The target is the ribosomal subunit interface protein from Gammaproteobacteria, and the binder is a 63-residue miniprotein.

Target sequence: MHIEIQSRDQPLDTALRAHIERRLGFALGRFSNRINRVEVTLSNLNGPRGGVDQHCQIRVAAGRLPTLVVEETAAELGAAIDRAVDRCGRNLARQVSRERNFSRDAWPVGDASSI

Starting binder sequence: QYYESFEDLLEAAYDRLGRPFNRVSRQHLDAVQAGAPEREIRRLDFRLQIYEAMFAFLNELAQ

Folding the sequences together gives this model.
């Protein structure tokens, strides 16, 4: 799974990168064989006037599925990221389920009845 | 609690393991950005490594 992270208004520090990669690895990792690319874009919605609204957009390109786009805004960047990742994982899981609805009951590694 | 498919069981397992992992990952981010002592950051780092090993194990079961 290829993850690209862009930070538009501030440097992307190592801790922030690691946090994003960890959270995406957990939320999307079981779909990694279907995911071509994950793009994360971080920005803020204000300047040096005070109060900082942080924005996180996640785009997921997963094979034949429609490109998934999730956006979150919060006072803290970590919160915006966490909410965006959670929604991304749930929405991707829902899209995968809809595509394979008739095979939802099947075991991923084989027919359960043979065990 | 019953799970009617491997996908449902796998989803529940990821969710159950992932919730504490997500909290620790956020705590690690917040601690580094707040300039917490290196000892505290290292402790969080070790916890994350344990969770990551558990995820690797879970991913192998999913295959």
């Amino acid at each position: 799974m290829h993850i690209e992270i862009q930070s538009r208004d501030q440097p992307l520090d190592t801790a922030l990168r690691a946090h994003i990669e960890r959270r995406l690895g957990f939320a999307l990792g079981r779909f990694s064989n279907r995911i071509n690319r994950v793009e994360v874009t971080l920005s803020n919605l204000n300047g040096p006037r005070g109060g900082v609204d942080q924005h996180c957009q996640i785009r997921v390109a997963a094979g034949r599925l429609p490109t998934l786009v999730v956006e979150e805004t919060a006072a803290e960047l970590g919160a915006a990221i966490d909410r965006a990742v959670d929604r991304c994982g749930r929405n991707l899981a829902r899209q995968v389920s809809r595509e394979r609805n008739f095979s939802r009951d099947a075991w991923p590694v084989g027919d359960a009845s043979s065990i | 609690q019953y799970y009617e498919s491997f996908e449902d069981l796998l989803e529940a397992a990821y969710d159950r393991l992932g919730r504490p992992f997500n909290r620790v990952s956020r705590q690690h981010l917040d601690a580094v950005q707040a300039g917490a002592p290196e000892r505290e950051i290292r402790r969080l780092d070790f916890r994350l490594q344990i969770y990551e090993a558990m995820f690797a194990f879970l991913n192998e079961l999913a295959q």

All structures and outcomes described here are computed predictions; nothing was measured in an experiment.

### S25→F

From what the model says, S25→F likely diminishes binding, and by a large margin, so the starting binder remained the best design so far. Binder S25 sits on the first helix, where its backbone and its side chain both hydrogen-bonded to target H19. With F25 the model could not settle on a trustworthy placement, so the new contacts can't be read. The likely problem is size: a large ring had to fit where a small side chain had been.

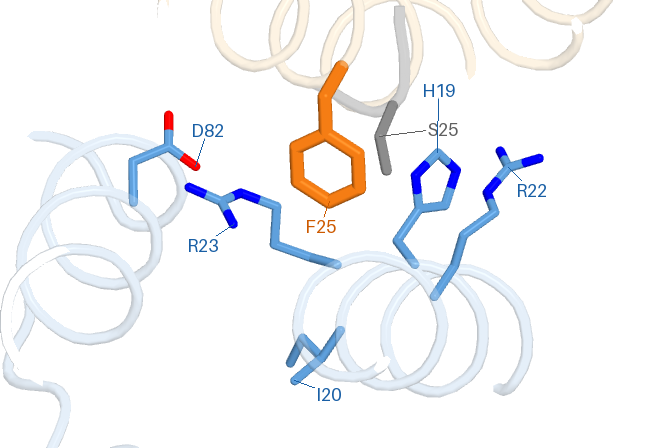
Close-up of S25→F, with the old side chain in gray, the new one in orange and target residues H19, I20, R22, R23 and D82 in blue. Dashes in these pictures mark polar contacts in a single prediction; the text counts only contacts that most of the models share.

### E11→R

The E11→R mutant's predicted affinity was similar to that of the best design so far, which was kept. Binder E11, on the first helix, formed a salt bridge with target R30. The swap put a positive charge near that arginine instead. Like charges repel, so a loss might have been expected; the contacts don't show why none was predicted.

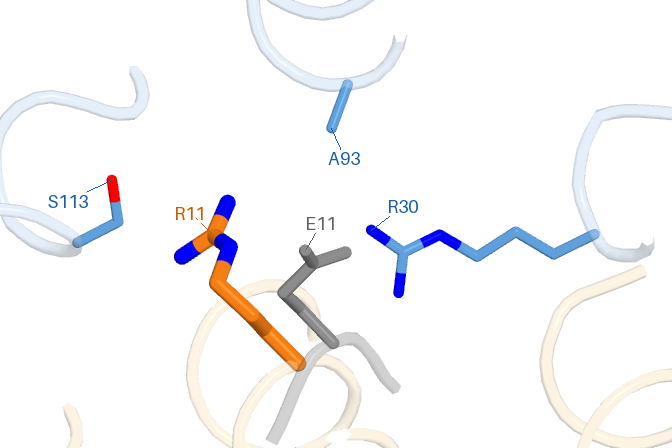
Close-up of E11→R, with target residues R30, A93 and S113.

### S5→Y

Set against the best design so far, the S5→Y mutant was predicted to bind indistinguishably, and it was not carried forward. Binder S5 lies near the start of the first helix and only grazed target R104. The larger, aromatic Y5 found no lasting contact either. Added size probably does little where there is no steady partner to meet it.

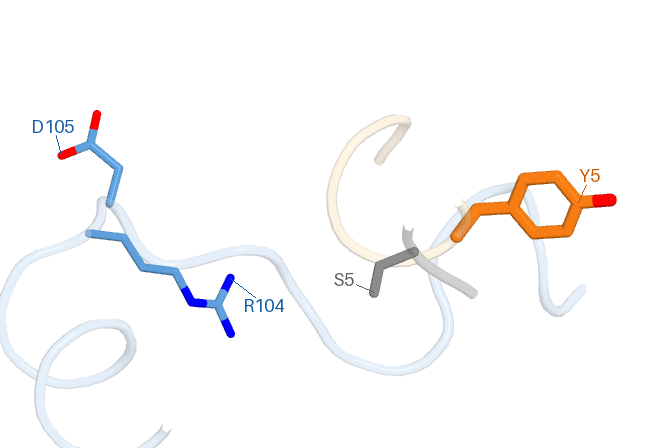
Close-up of S5→Y, with target residues R104 and D105.

### Q33→I

From what the model says, Q33→I likely has no effect on binding, so the best design so far stayed in place. Binder Q33, toward the end of the first helix, lightly touched target D13 and L16. I33 held no steady contact, and binder R26 stopped packing against target H19. An oily side chain has little to offer a charged aspartate, which may be why nothing was gained.

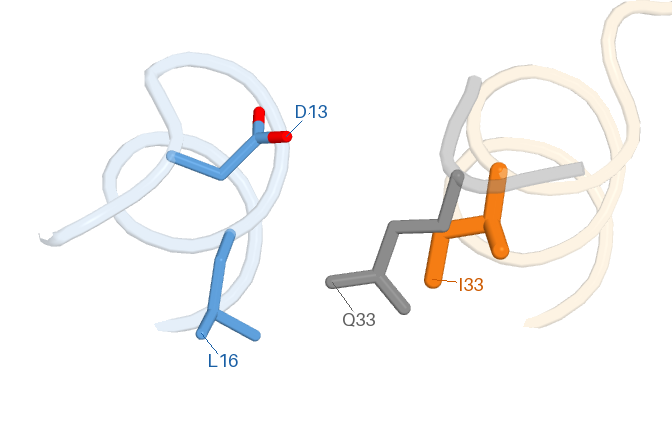
Close-up of Q33→I, with target residues D13 and L16.

### Y14→W

The Y14→W mutant had a predicted affinity similar to the best design so far, which was retained. On the first helix, binder Y14 packed against target F26 and R30. W14 kept both contacts, and its side chain added a hydrogen bond to the backbone of F26. The swap exchanged one large aromatic for another, which probably explains the small change.

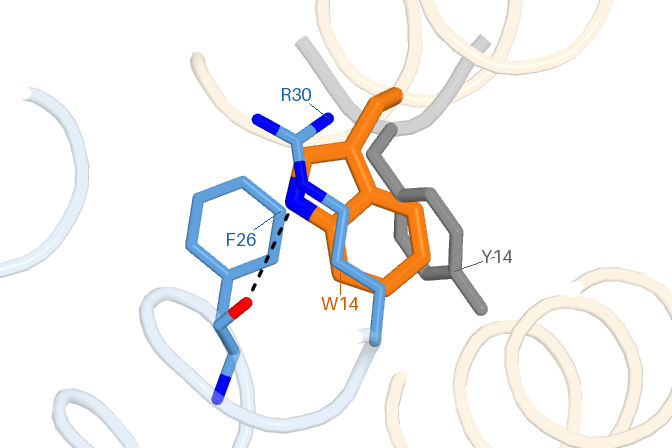
Close-up of Y14→W, with target residues F26 and R30.

### F21→T

Compared with the best design so far, the F21→T mutant was predicted to be indistinguishable in binding, and the swap was dropped. Binder F21, midway along the first helix, rested on target R22 and F26. The smaller T21 still reached F26 but no longer R22. The contact that remained may have been enough to hold the prediction level.

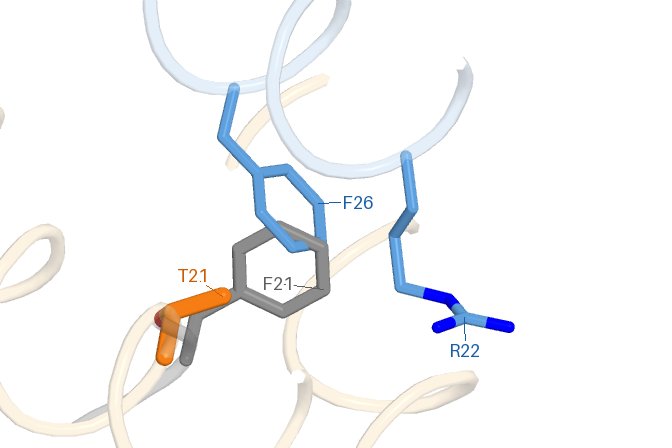
Close-up of F21→T, with target residues R22 and F26.

### D15→E

From what the model says, D15→E likely enhances binding, and this mutant became the best design so far. The swap lengthens an acidic side chain on the first helix without changing its charge. Neither D15 nor E15 held a steady target contact. The visible gain was on the second helix, where binder N59 now packed on target G29 and its side chain hydrogen-bonded to the backbone of R30. How the swap led to that is not clear from the contacts.

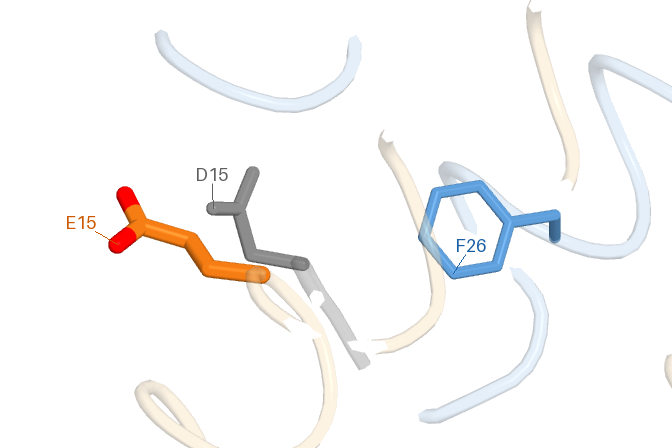
Close-up of D15→E, with target residue F26.

### Y14→R

The Y14→R mutant, built on D15→E, had a lower predicted affinity than the best design so far, which was kept. Binder Y14 had been packing on target R30. R14 made no steady contact, and N59 lost its contacts with G29 and R30. A positive side chain is a poor partner for an arginine, whereas an aromatic ring can stack on one, which probably accounts for the drop.

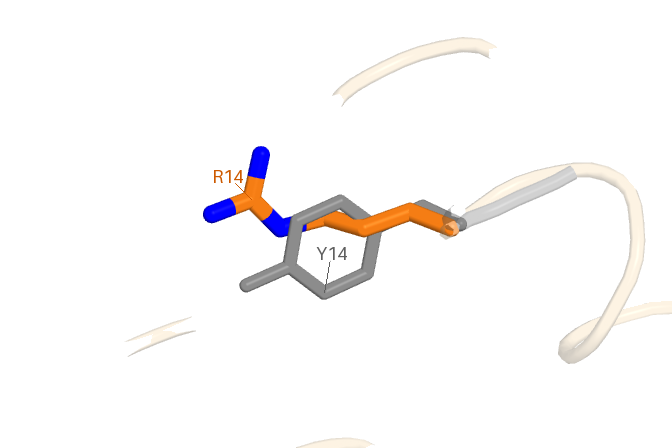
Close-up of Y14→R, with the old binder laid onto the new pose and no target residue close enough to be drawn.

### E7→Q

Measured against the best design so far, the E7→Q mutant was predicted to bind indistinguishably, and it was set aside. Binder E7, on the first helix, packed against target R100, and Q7 did the same. The swap removes a negative charge but barely changes the size, so packing probably mattered more here than charge.

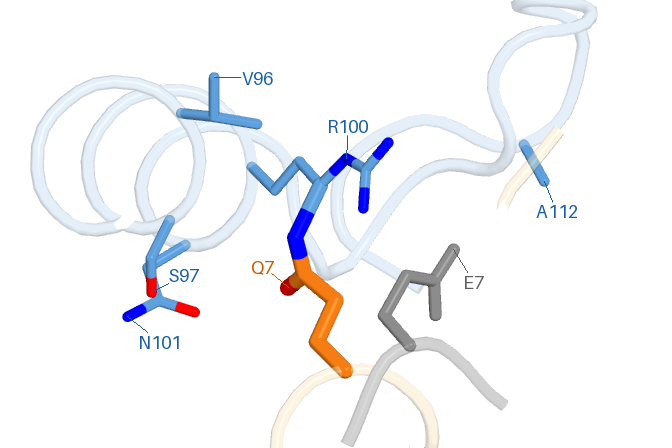
Close-up of E7→Q, with target residues V96, S97, R100, N101 and A112.

### S25→A

From what the model says, S25→A likely enhances binding, and this mutant became the best design so far, now carrying D15→E and S25→A. Binder S25 had hydrogen-bonded to target H19 through its backbone, and to H19 and R22 through its side chain. A25 only brushed H19 and R23. Elsewhere, binder N22 gained a hydrogen bond to target D86, while R26 lost its packing on H19 and N59 its contacts with G29 and R30. With more contacts lost than gained, the tally doesn't explain the improvement; the likeliest reading is that a small side chain suits this spot and the serine's hydroxyl is dispensable.

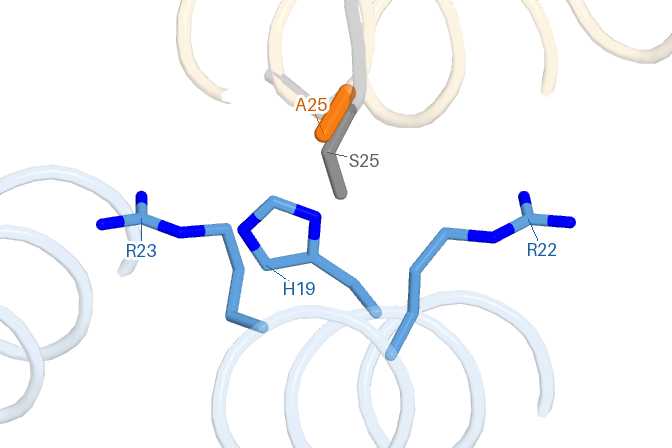
Close-up of S25→A, with target residues H19, R22 and R23.

### F55→N

The F55→N mutant's predicted affinity was higher than that of the best design so far, so it took over, carrying D15→E, S25→A and F55→N. Binder F55, on the second helix, had packed on target F26. N55 still packed there, and its polar side chain also hydrogen-bonded to the backbone of F26. Binder E52 began packing on F26 as well, and F21 shifted from R22 to R23. The added hydrogen bond is a plausible reason for the gain.

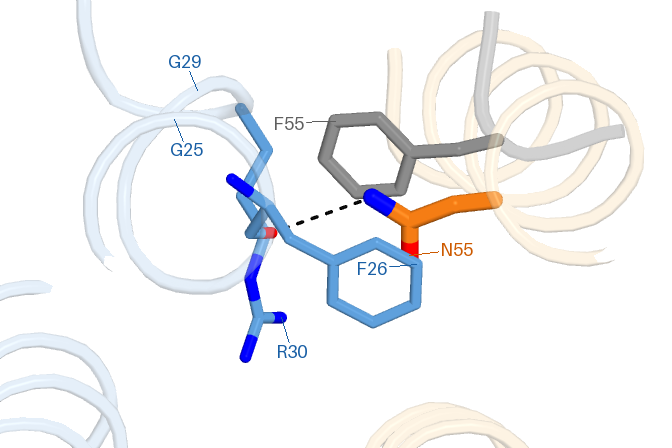
Close-up of F55→N, with target residues G25, F26, G29 and R30.

### F21→D

Set against the best design so far, the F21→D mutant was predicted to be inferior, and it was rejected. Binder F21 had packed on target R23 and F26. D21 formed a salt bridge with R23 and still touched F26, but N22 lost its packing on R23 and E52 its packing on F26. T21 had been tolerated in an earlier design, so losing the ring may not be the whole problem; a negative charge beside the oily F26 is a likely culprit.

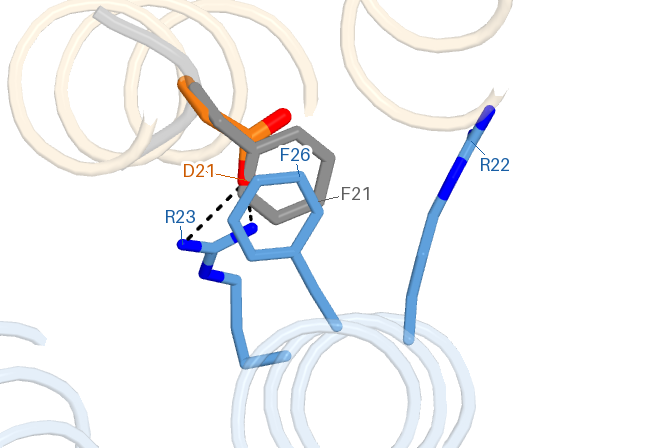
Close-up of F21→D, with target residues R22, R23 and F26.

### E4→F

From what the model says, E4→F likely has no effect on binding, and the best design so far was unchanged. Binder position 4 lies in the loop before the first helix, and neither E4 nor F4 held a steady target contact. Binder E7 did gain a salt bridge with target R100, without a predicted benefit. An aromatic side chain probably needs a surface to pack on, and F4 found none.

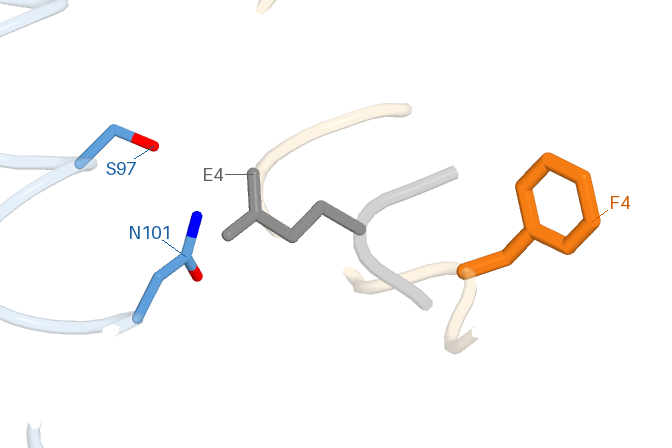
Close-up of E4→F, with target residues S97 and N101.

### E38→R

The E38→R mutant had a predicted affinity similar to the best design so far, which stayed as it was. Binder position 38 is on the second helix, and neither side chain made a steady contact with the target. Even a full reversal of charge probably counts for little at a site this far from the interface.

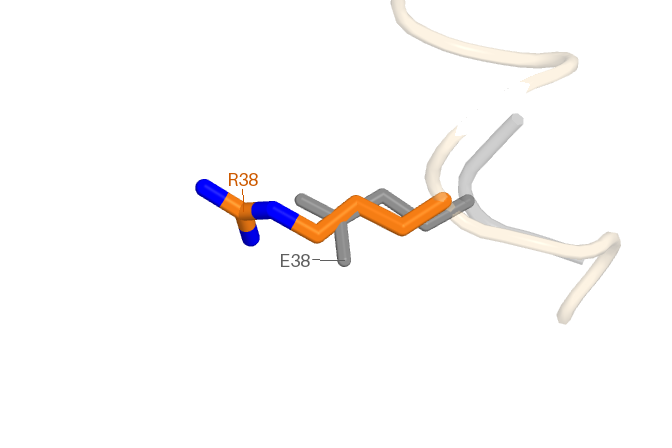
Close-up of E38→R, with no target residue close enough to be drawn.

### E11→K

Next to the best design so far, the E11→K mutant was predicted to bind indistinguishably, and it was not adopted. Binder E11 again had its salt bridge with target R30, and K11 replaced it with no steady contact. As with R11, reversing the charge made little difference, so this salt bridge probably contributes only modestly.

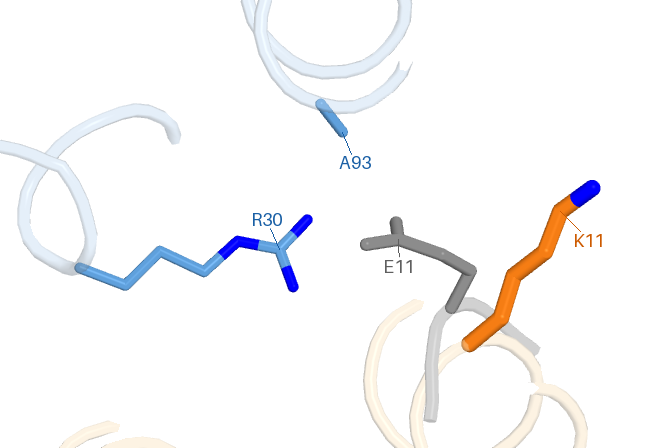
Close-up of E11→K, with target residues R30 and A93.

### E11→Y

From what the model says, E11→Y likely has no effect on binding, so the best design so far was kept. The salt bridge to target R30 was lost once more, and the aromatic Y11 found no steady contact in its place. This fits the same inference: the position tolerates a range of side chains because little depends on it.

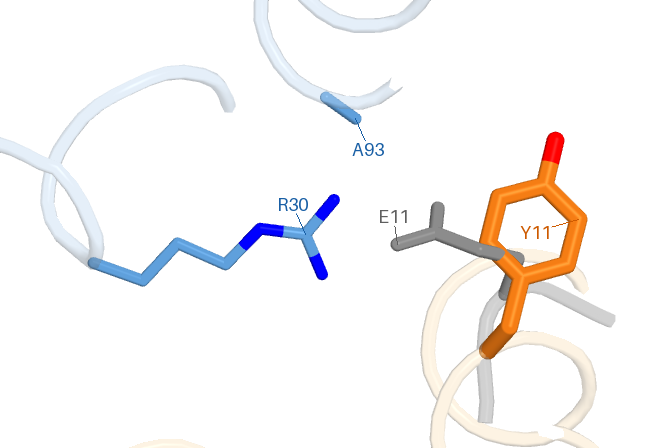
Close-up of E11→Y, with target residues R30 and A93.

### Y51→W

The Y51→W mutant's predicted affinity was similar to that of the best design so far, which was retained. Binder Y51, on the second helix, only skimmed target F26, and so did W51. Binder E7 gained a salt bridge with R100, while L17 lost its packing on F26. One large aromatic replaced another at the edge of the contact, so a small effect is unsurprising.

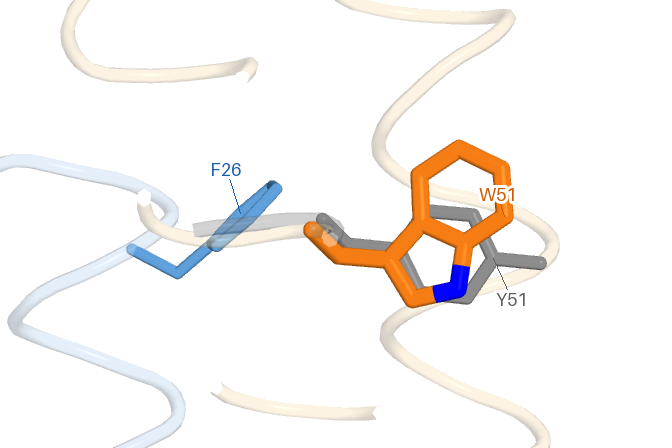
Close-up of Y51→W, with target residue F26.

### The final design

The overall best is the starting binder with D15→E, S25→A and F55→N, and its predicted binding is far better than the start's.

Final binder sequence: QYYESFEDLLEAAYERLGRPFNRVARQHLDAVQAGAPEREIRRLDFRLQIYEAMNAFLNELAQ

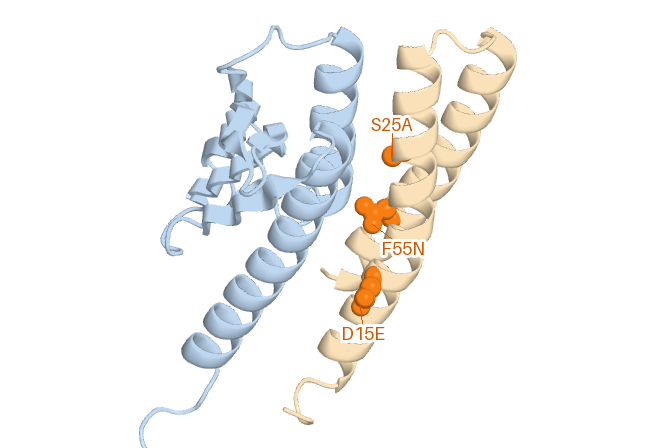
The whole final complex, with the target in pale blue, the binder in pale orange and the side chains that differ from the start as orange spheres.

### What this target wants from a binder

In the final model, the interface centers on target F26 and the arginines around it. Binder L17, F21, E52 and N55 pack on F26, and the predictions favor an asparagine at 55, which can also hydrogen-bond to the F26 backbone. At 21, phenylalanine or threonine is acceptable, but aspartate is best avoided, even though it can pair with R23.

Near target R30, position 14 favors a large aromatic, tyrosine or tryptophan, over arginine. Acidic side chains pair with the target's arginines: D45 and E52 with R22, E11 with R30. Such pairings are not always decisive, since position 11 tolerated arginine, lysine and tyrosine.

Where the first helix passes target H19, position 25 should stay small: alanine was favored over serine, and phenylalanine was strongly disfavored. Farther along, L29 and V32 pack on A15, with L29 also reaching L16 and H19, while R26 pairs with E76 and D82. These three were never varied, so their importance is inferred from contacts alone.

Glutamate at 15 was favored for reasons the contacts leave open. Positions 4, 5 and 38 offer little to gain from the swaps tried, because the new side chains met no steady partner.